# Sequence variants of a minibinder against a C-type lysozyme inhibitor domain

The target was a C-type lysozyme inhibitor domain-containing protein from Alteromonadales.

Target sequence: MKVYLALIAILLSLTACSDLKTSTAYQCDDESVKLNIINNSEAELIFNNKVHVLNHEKSASGNKYISEEVLFWGKGKEAMLIIAGKKRQCTKV

Starting binder sequence: SLVTEAEFERYRERLGEEYILIVFNFVLGDTPKAKEMSDEDRMRFLINIYGIFLNSGDPERDARRLVKEIIGPEYAASAKDLLDILRVIERRNQ

Modelled complex:
Amino acid sequence: MKVYLALIAILLSLTACSDLKTSTAYQCDDESVKLNIINNSEAELIFNNKVHVLNHEKSASGNKYISEEVLFWGKGKEAMLIIAGKKRQCTKV
Amino acid sequence: SLVTEAEFERYRERLGEEYILIVFNFVLGDTPKAKEMSDEDRMRFLINIYGIFLNSGDPERDARRLVKEIIGPEYAASAKDLLDILRVIERRNQ
């Protein structure tokens, strides 16, 4: 009896433990970019082997992720990336 | 208030005409009003928003008014999106 309860608890913990992140690749001009959605409020943008933490903010359309210096805004298969003052047009891979 | 012609030319050169149109089209290009606007109209609109961003004491209020007037009242929320883009562009202007 107690062993079955322990096994059930372990199994429930394993199933409760997952998931997570959505990872989407984009081609932004001539650069490869990845957006990892961490949760409803945060994403990580991988660009030039650097990680930029972005906040999900309300936008009129699409999904806008922004920090002080970086904007990544996705609409369907397209996105706009602005980093270091340079704008890039992106398409989902 | 709208930018002067001298400000328009200066801001167009600073931002880059191609990028101005790409930003406008990404944010507002699917709106009914935008489909009636020439490239010159679209560029003048975004440059006026940039003037508000740089010079207004209340950029969000003033940008919302301009979006409502030119694009339509239902698109007023896009004003913040335009200002966010301009802020990030300007942040690393050198």

All structures and binding outcomes described here came from computation rather than from experimental measurement.

## 1. S78Q/D81E

The S78Q/D81E variant was predicted to bind far worse than the starting sequence and was dropped. In binder helix 6, Asp81 had packed against target Ser59 and Trp73, hydrogen-bonded to the Ala60 backbone and formed a salt bridge with Lys64. Glu81 kept the Ala60 and Trp73 contacts but lost the salt bridge, while residue 78 only grazed Ala60 in either form.

Binder Val27, Lys80 and Asp84 also lost their respective contacts with target Trp73, Glu57 and Ile66. The longer glutamate may have fitted poorly, although the two mutations were not separated here.

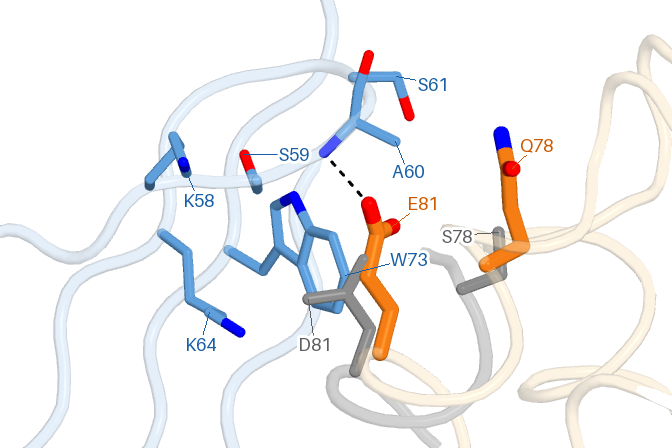
S78Q/D81E near target Ser59, Ala60, Lys64 and Trp73, with old side chains in gray, new ones in orange and target residues in blue. Here and below, any dashes link polar atoms that lie close in one sampled model; the text counts only contacts that most of the models share.

## 2. D81T/R91K

With D81T/R91K, the predicted affinity fell sharply, and the parent sequence was retained. Threonine removed the carboxylate that had paired with target Lys64. Farther along helix 6, lysine preserved the charge of Arg91 but not the guanidinium group that had bridged to target Glu68 and Glu69. The variant could not be placed reliably on the target, so its contacts were unknown and neither mutation could be blamed alone.

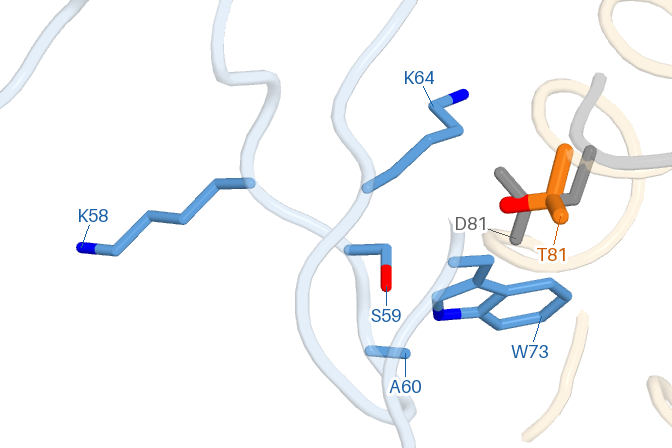
D81T beside target Lys58, Ser59, Ala60, Lys64 and Trp73.

## 3. R92L

R92L was a probable impairment to modelled binding and was not kept. Arg92, near the end of binder helix 6, had rested against Ala84 in a target loop, whereas Leu92 lay against the neighbouring Gly85. A branched hydrophobic side chain may have had little to gain beside these small loop residues, but the shift in contact did not clearly explain the loss.

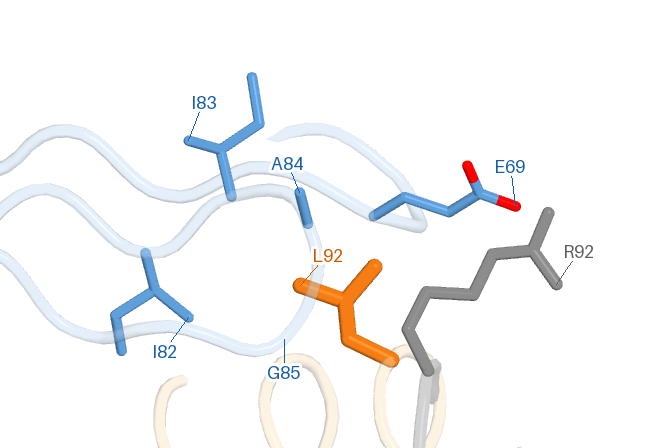
R92L with target Glu69, Ile82, Ile83, Ala84 and Gly85.

## 4. S78A

According to the model, S78A likely had no effect on binding, and the parent sequence stayed in place. Serine and alanine at this helix 6 position both made only glancing contact with target Ala60, suggesting that the hydroxyl contributed little. Packing between binder Ile85 and target Ile82 disappeared without an evident cost.

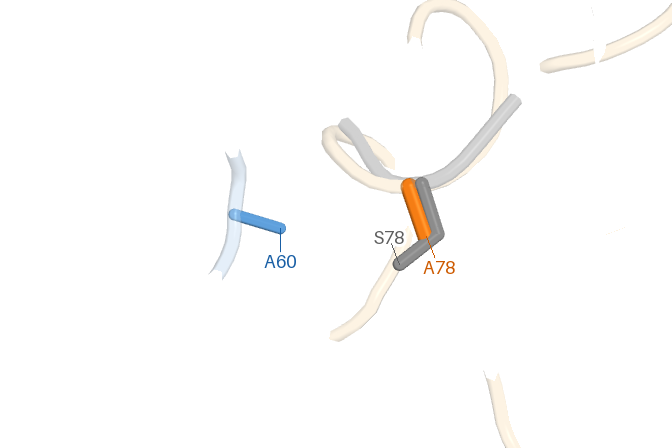
S78A next to target Ala60.

## 5. I85Y

The I85Y variant was discarded, with far weaker predicted binding. Ile85 in binder helix 6 had packed against Trp73 and Ile82, hydrophobic residues on the target's strands. No dependable bound arrangement emerged for Tyr85. A plausible inference was that this site could not accommodate a large, rigid ring ending in a polar hydroxyl.

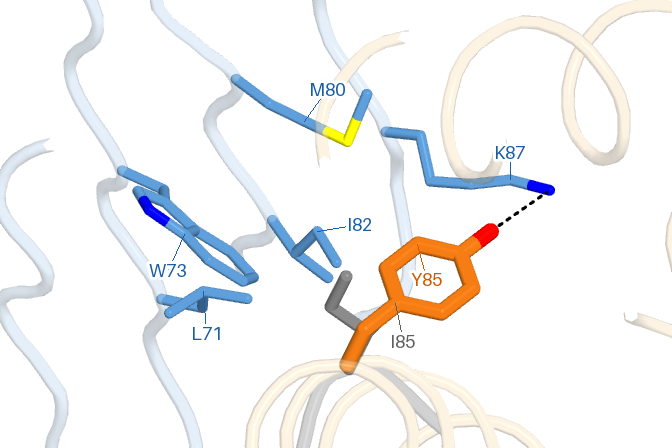
I85Y among target Leu71, Trp73, Met80, Ile82 and Lys87.

## 6. Y19I

With Y19I, the computed affinity stayed about where it was, and the mutation was not carried forward. Tyr19 in binder helix 2 had lain against target Lys87, which the shorter isoleucine scarcely reached. Binder Ile85 also lost its contact with target Ile82. An aromatic ring can cover the aliphatic part of a lysine, but that kind of packing appeared dispensable here.

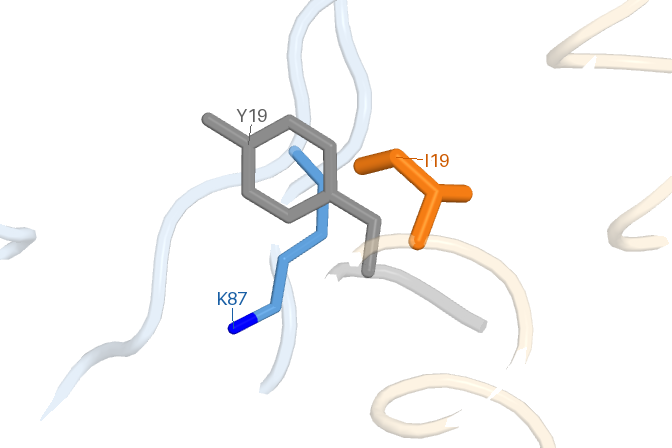
Y19I beside target Lys87.

## 7. D81T/R92M

D81T/R92M was modelled as a probable severe impairment and was rejected. The mutations removed the charge that binder Asp81 had offered to target Lys64 and replaced the arginine lying against target Ala84 with neutral methionine. The complex was too uncertain for new contacts to be assigned. Variant 2 had also contained D81T and failed similarly, which cast suspicion on threonine, although it was never tested alone.

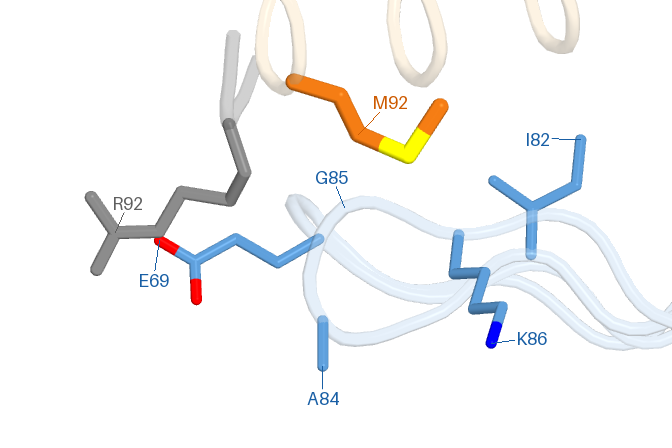
R92M with target Glu69, Ile82, Ala84, Gly85 and Lys86.

## 8. F26L

By the model's account, F26L likely diminished binding, so Phe26 was retained. Its ring, projecting from binder helix 2, had packed against target Trp73, Lys75, Ala79 and Met80. Leucine kept the backbone hydrogen bond to Lys75 and added one to target Ser61, but no longer reached Ala79.

Elsewhere, binder Asp30 gained a salt bridge with target Lys75, binder Ile85 moved from target Ile82 to Leu71, and binder Arg92 left target Ala84. The new contacts apparently did not make up for the loss of a broad aromatic surface against the strands.

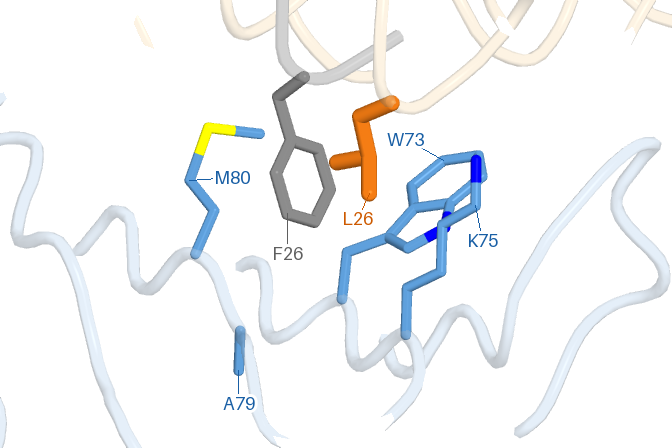
F26L against target Trp73, Lys75, Ala79 and Met80.

## 9. I89W

The I89W variant brought no clear gain or loss in predicted binding, and the parent sequence was unchanged. Ile89 in binder helix 6 had packed against target Ile82, which the larger tryptophan only brushed. Binder Val88 meanwhile gained contact with target Glu69. In this sequence the indole seemed to be tolerated without finding a close partner.

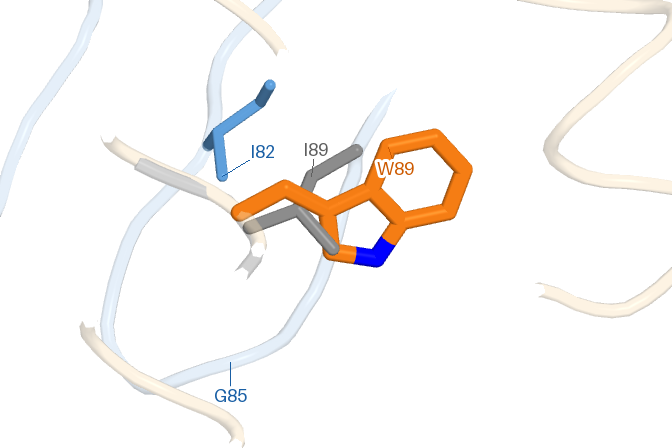
I89W near target Ile82 and Gly85.

## 10. D81N

With D81N, the predicted affinity fell, and the variant was set aside. Asparagine, similar to aspartate in size but neutral, still packed against target Trp73. It made a hydrogen bond to target Lys64 in place of the salt bridge and lost the Ser59 and Ala60 contacts.

Binder Asp30 gained a salt bridge with target Lys75, binder Ile85 exchanged target Ile82 for Leu71, and binder Arg91 lost its packing against target Glu69. The result suggested that charge mattered at position 81 even when shape was preserved.

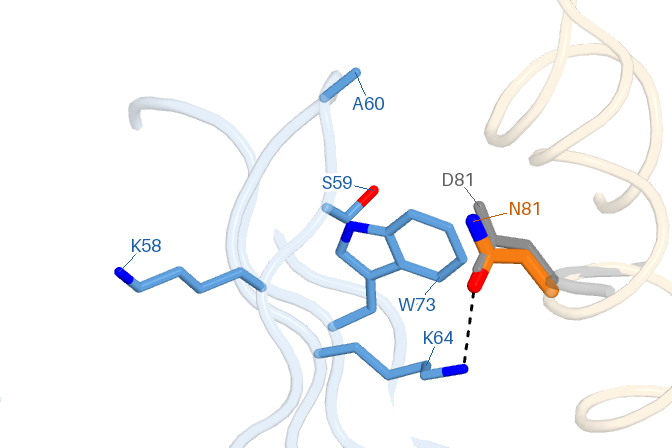
D81N beside target Lys58, Ser59, Ala60, Lys64 and Trp73.

## 11. R92G

R92G was a probable large improvement in computed binding, and this variant became the parent sequence. Where Arg92 had packed against target Ala84, glycine only skimmed Ala84 and Gly85, and binder Val88 gained packing against target Glu69.

These small changes did not fully explain the gain, since the same Val88 contact had appeared in variant 9 without benefit. Given that leucine had fared worse than arginine, one interpretation was that removing the side chain let the helix end sit more comfortably beside the target loop.

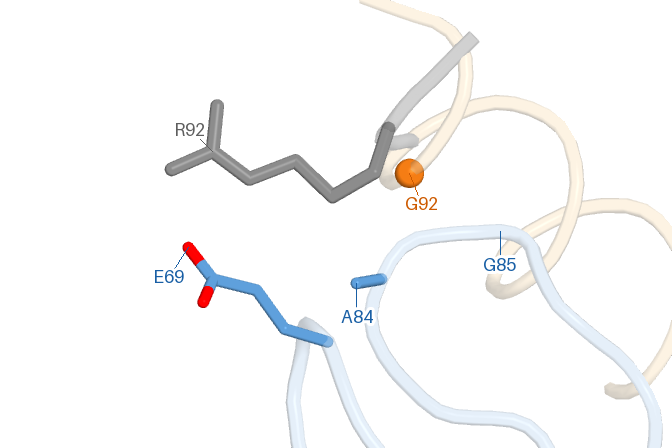
R92G with target Glu69, Ala84 and Gly85.

## 12. D81R

The model indicated that D81R likely diminished binding greatly, and the R92G parent sequence was kept. The mutation put a long, positive side chain where a short, negative one had paired with target Lys64 and bonded to the Ala60 backbone. Repulsion and crowding were both plausible causes, but no trustworthy binding geometry was obtained to distinguish them.

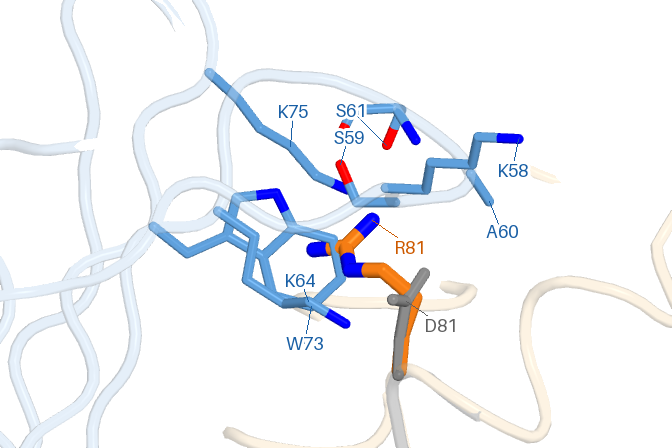
D81R, laid onto the earlier design's pose, near target Ser59, Ala60, Lys64, Trp73 and Lys75.

## 13. V88Y/G92Y

The V88Y/G92Y variant was expected to bind far worse and was dropped. In binder helix 6, Tyr88 retained valine's contacts with target Ile66, Glu69, Val70, Leu71 and Ile82 and added a hydrogen bond to the Ser67 backbone. Tyr92 packed against target Glu69, Ala84 and Gly85, where glycine had made little contact.

Farther back along the helix, binder Lys80 lost its salt bridge with target Glu57, and binder Asp84 lost contact with both target Ile66 and the like-charged Glu57. The added bulk may have displaced the helix, though the share of each tyrosine was unresolved.

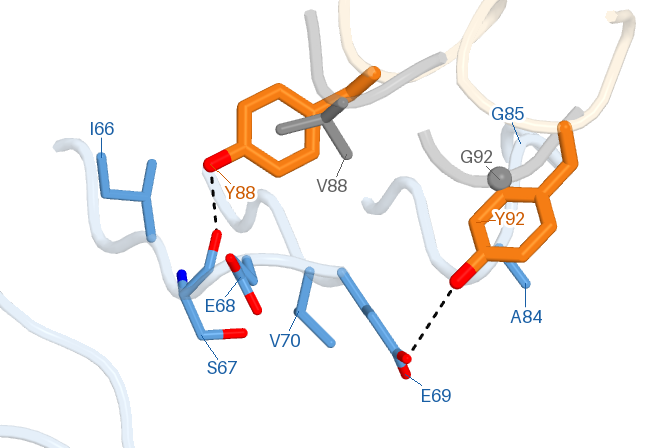
V88Y/G92Y with target Ile66, Ser67, Glu69, Val70, Ala84 and Gly85.

## 14. R87Q/R91H

With R87Q/R91H, the modelled affinity declined, and both helix 6 arginines were retained. In the parent sequence, Arg87 had hydrogen-bonded to the backbone of target Ser67, and Arg91 had formed a salt bridge with target Glu68. Gln87 made no persistent contact, while His91 lay against Glu68 and Glu69 without an ion pair. Binder Val88 also lost contact with target Glu69. This acidic loop seemed to suit long, positive side chains, although neither mutation was isolated.

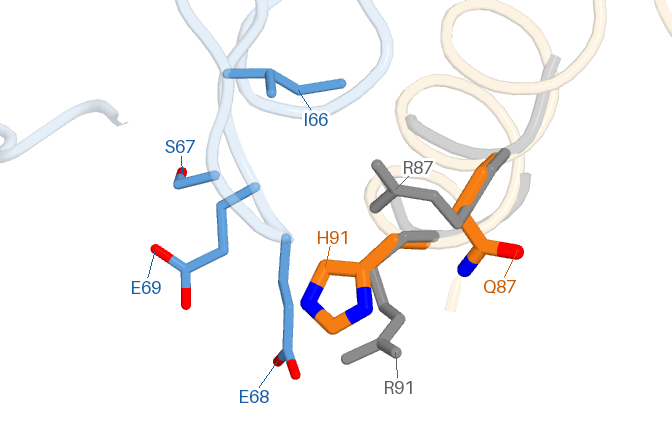
R87Q/R91H beside target Ile66, Ser67, Glu68 and Glu69.

## 15. D81A

D81A was a probable major impairment to predicted binding and was not adopted. Alanine still touched target Trp73 but gave up the Ser59 packing, the Ala60 hydrogen bond and the Lys64 salt bridge. Binder Val88 lost target Glu69, and a new salt bridge from binder Asp30 to target Lys75 did not rescue the variant. This single mutation supported the inference that the polar contacts of Asp81 anchored the helix.

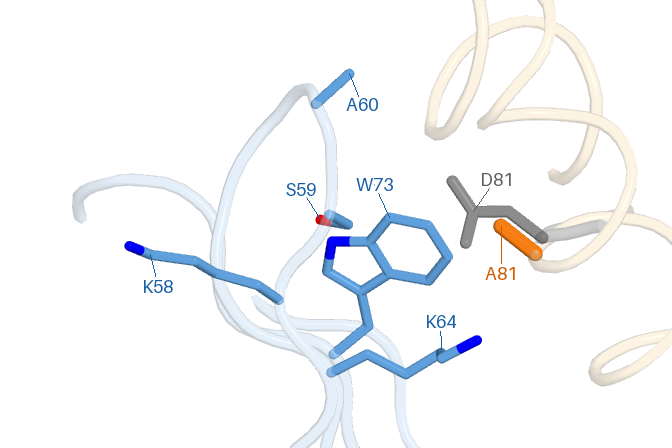
D81A near target Lys58, Ser59, Ala60, Lys64 and Trp73.

## 16. I89W

According to the model, I89W likely enhanced binding in the Gly92 background, and it joined the parent sequence. Trp89 traded isoleucine's packing on target Ile82 for packing against Gly85 and a hydrogen bond to its backbone, which an indole NH can donate. Binder Asn93 also gained packing and a hydrogen bond with the Gly85 backbone.

The same mutation had been neutral in variant 9, which differed only in having Arg92. Removing that side chain, about one helical turn away, may have opened access to the target loop.

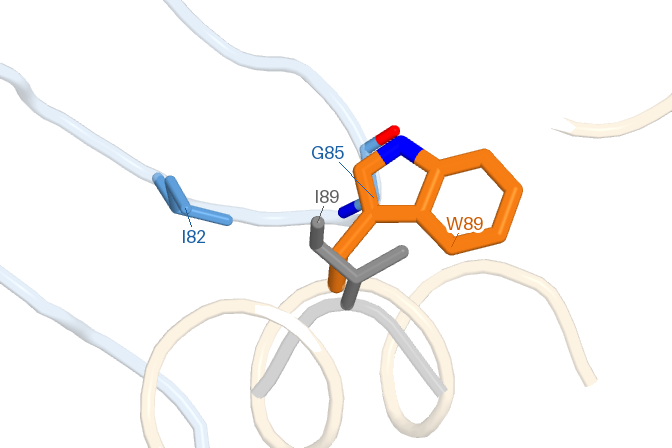
I89W beside target Ile82 and Gly85.

## 17. L86F

The L86F variant showed essentially no predicted gain or loss and was not carried forward. Neither leucine nor phenylalanine at this position in binder helix 6 made sustained contact with the target. Although adjacent to Ile85, the side chain appeared to lie outside the binding surface.

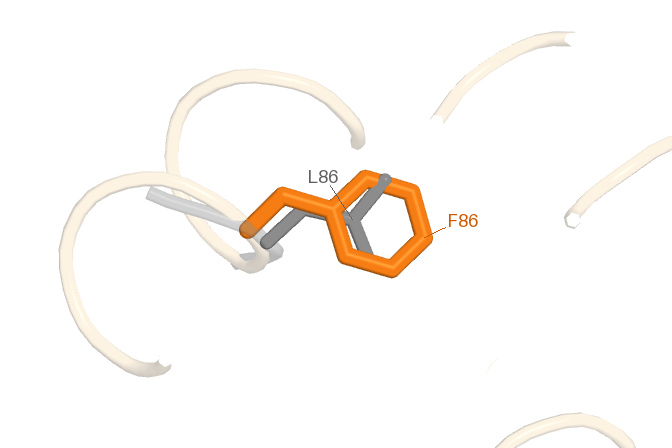
L86F, with no target residue close enough to be drawn.

## 18. F26Y/I85V

With F26Y/I85V, the predicted affinity rose, and both mutations were kept. Tyr26 in binder helix 2 preserved the packing against target Trp73, Lys75, Ala79 and Met80 and the backbone hydrogen bond to Lys75, while adding a hydrogen bond to the Trp73 backbone. In helix 6, the smaller Val85 kept target Trp73 and Ile82 and also contacted Leu71. The added hydroxyl, a better hydrophobic fit or both could have produced the gain.

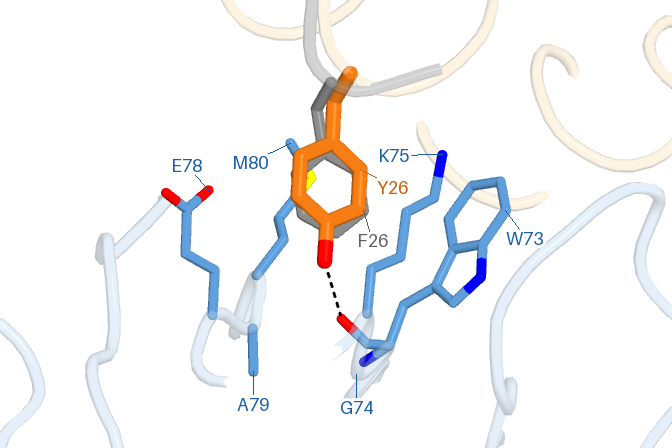
F26Y against target Trp73, Gly74, Lys75, Glu78, Ala79 and Met80.

## Final design and target preferences

The best design carried F26Y/I85V/I89W/R92G and was predicted to bind far better than the starting sequence, with a confidently modelled interface.

Final binder sequence: SLVTEAEFERYRERLGEEYILIVFNYVLGDTPKAKEMSDEDRMRFLINIYGIFLNSGDPERDARRLVKEIIGPEYAASAKDLLDVLRVWERGNQ

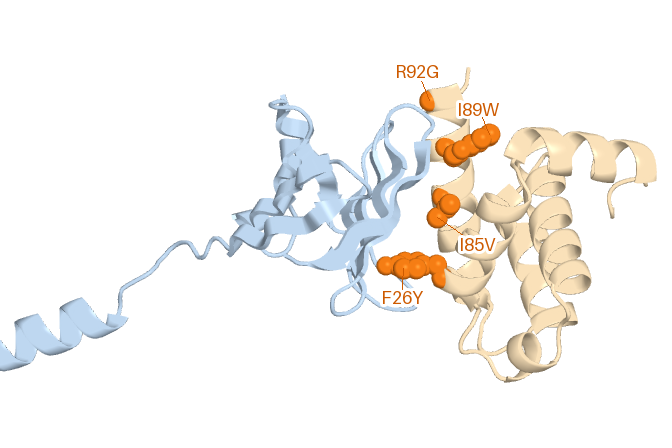
The final complex, with the target in pale blue, the binder in pale orange and side chains that differ from the start as orange spheres.

The predictions most consistently favored aspartate at binder position 81, where a short, negative side chain reached both target Lys64 and the Ala60 backbone. Every variant that replaced it fared worse. In the final model, binder Asp84 also paired with target Lys64, binder Lys80 with target Glu57, and binder Arg87 and Arg91 with the acidic loop containing Glu68 and Glu69.

Over the target strands around Leu71, Trp73, Met80 and Ile82, the predictions favored an aromatic ring at binder position 26 and compact aliphatic residues at 85 and 88, with Tyr26 and Val85 supported only as a pair. Beside target Gly85, they favored glycine at 92 and, once that was present, tryptophan at 89. Binder positions 19, 78 and 86 tolerated the single mutations tried. Besides the loss of Asp81, the predictions disfavored leucine at 26 or 92, tyrosine at 85, paired tyrosines at 88 and 92, and the joint replacement of Arg87 and Arg91.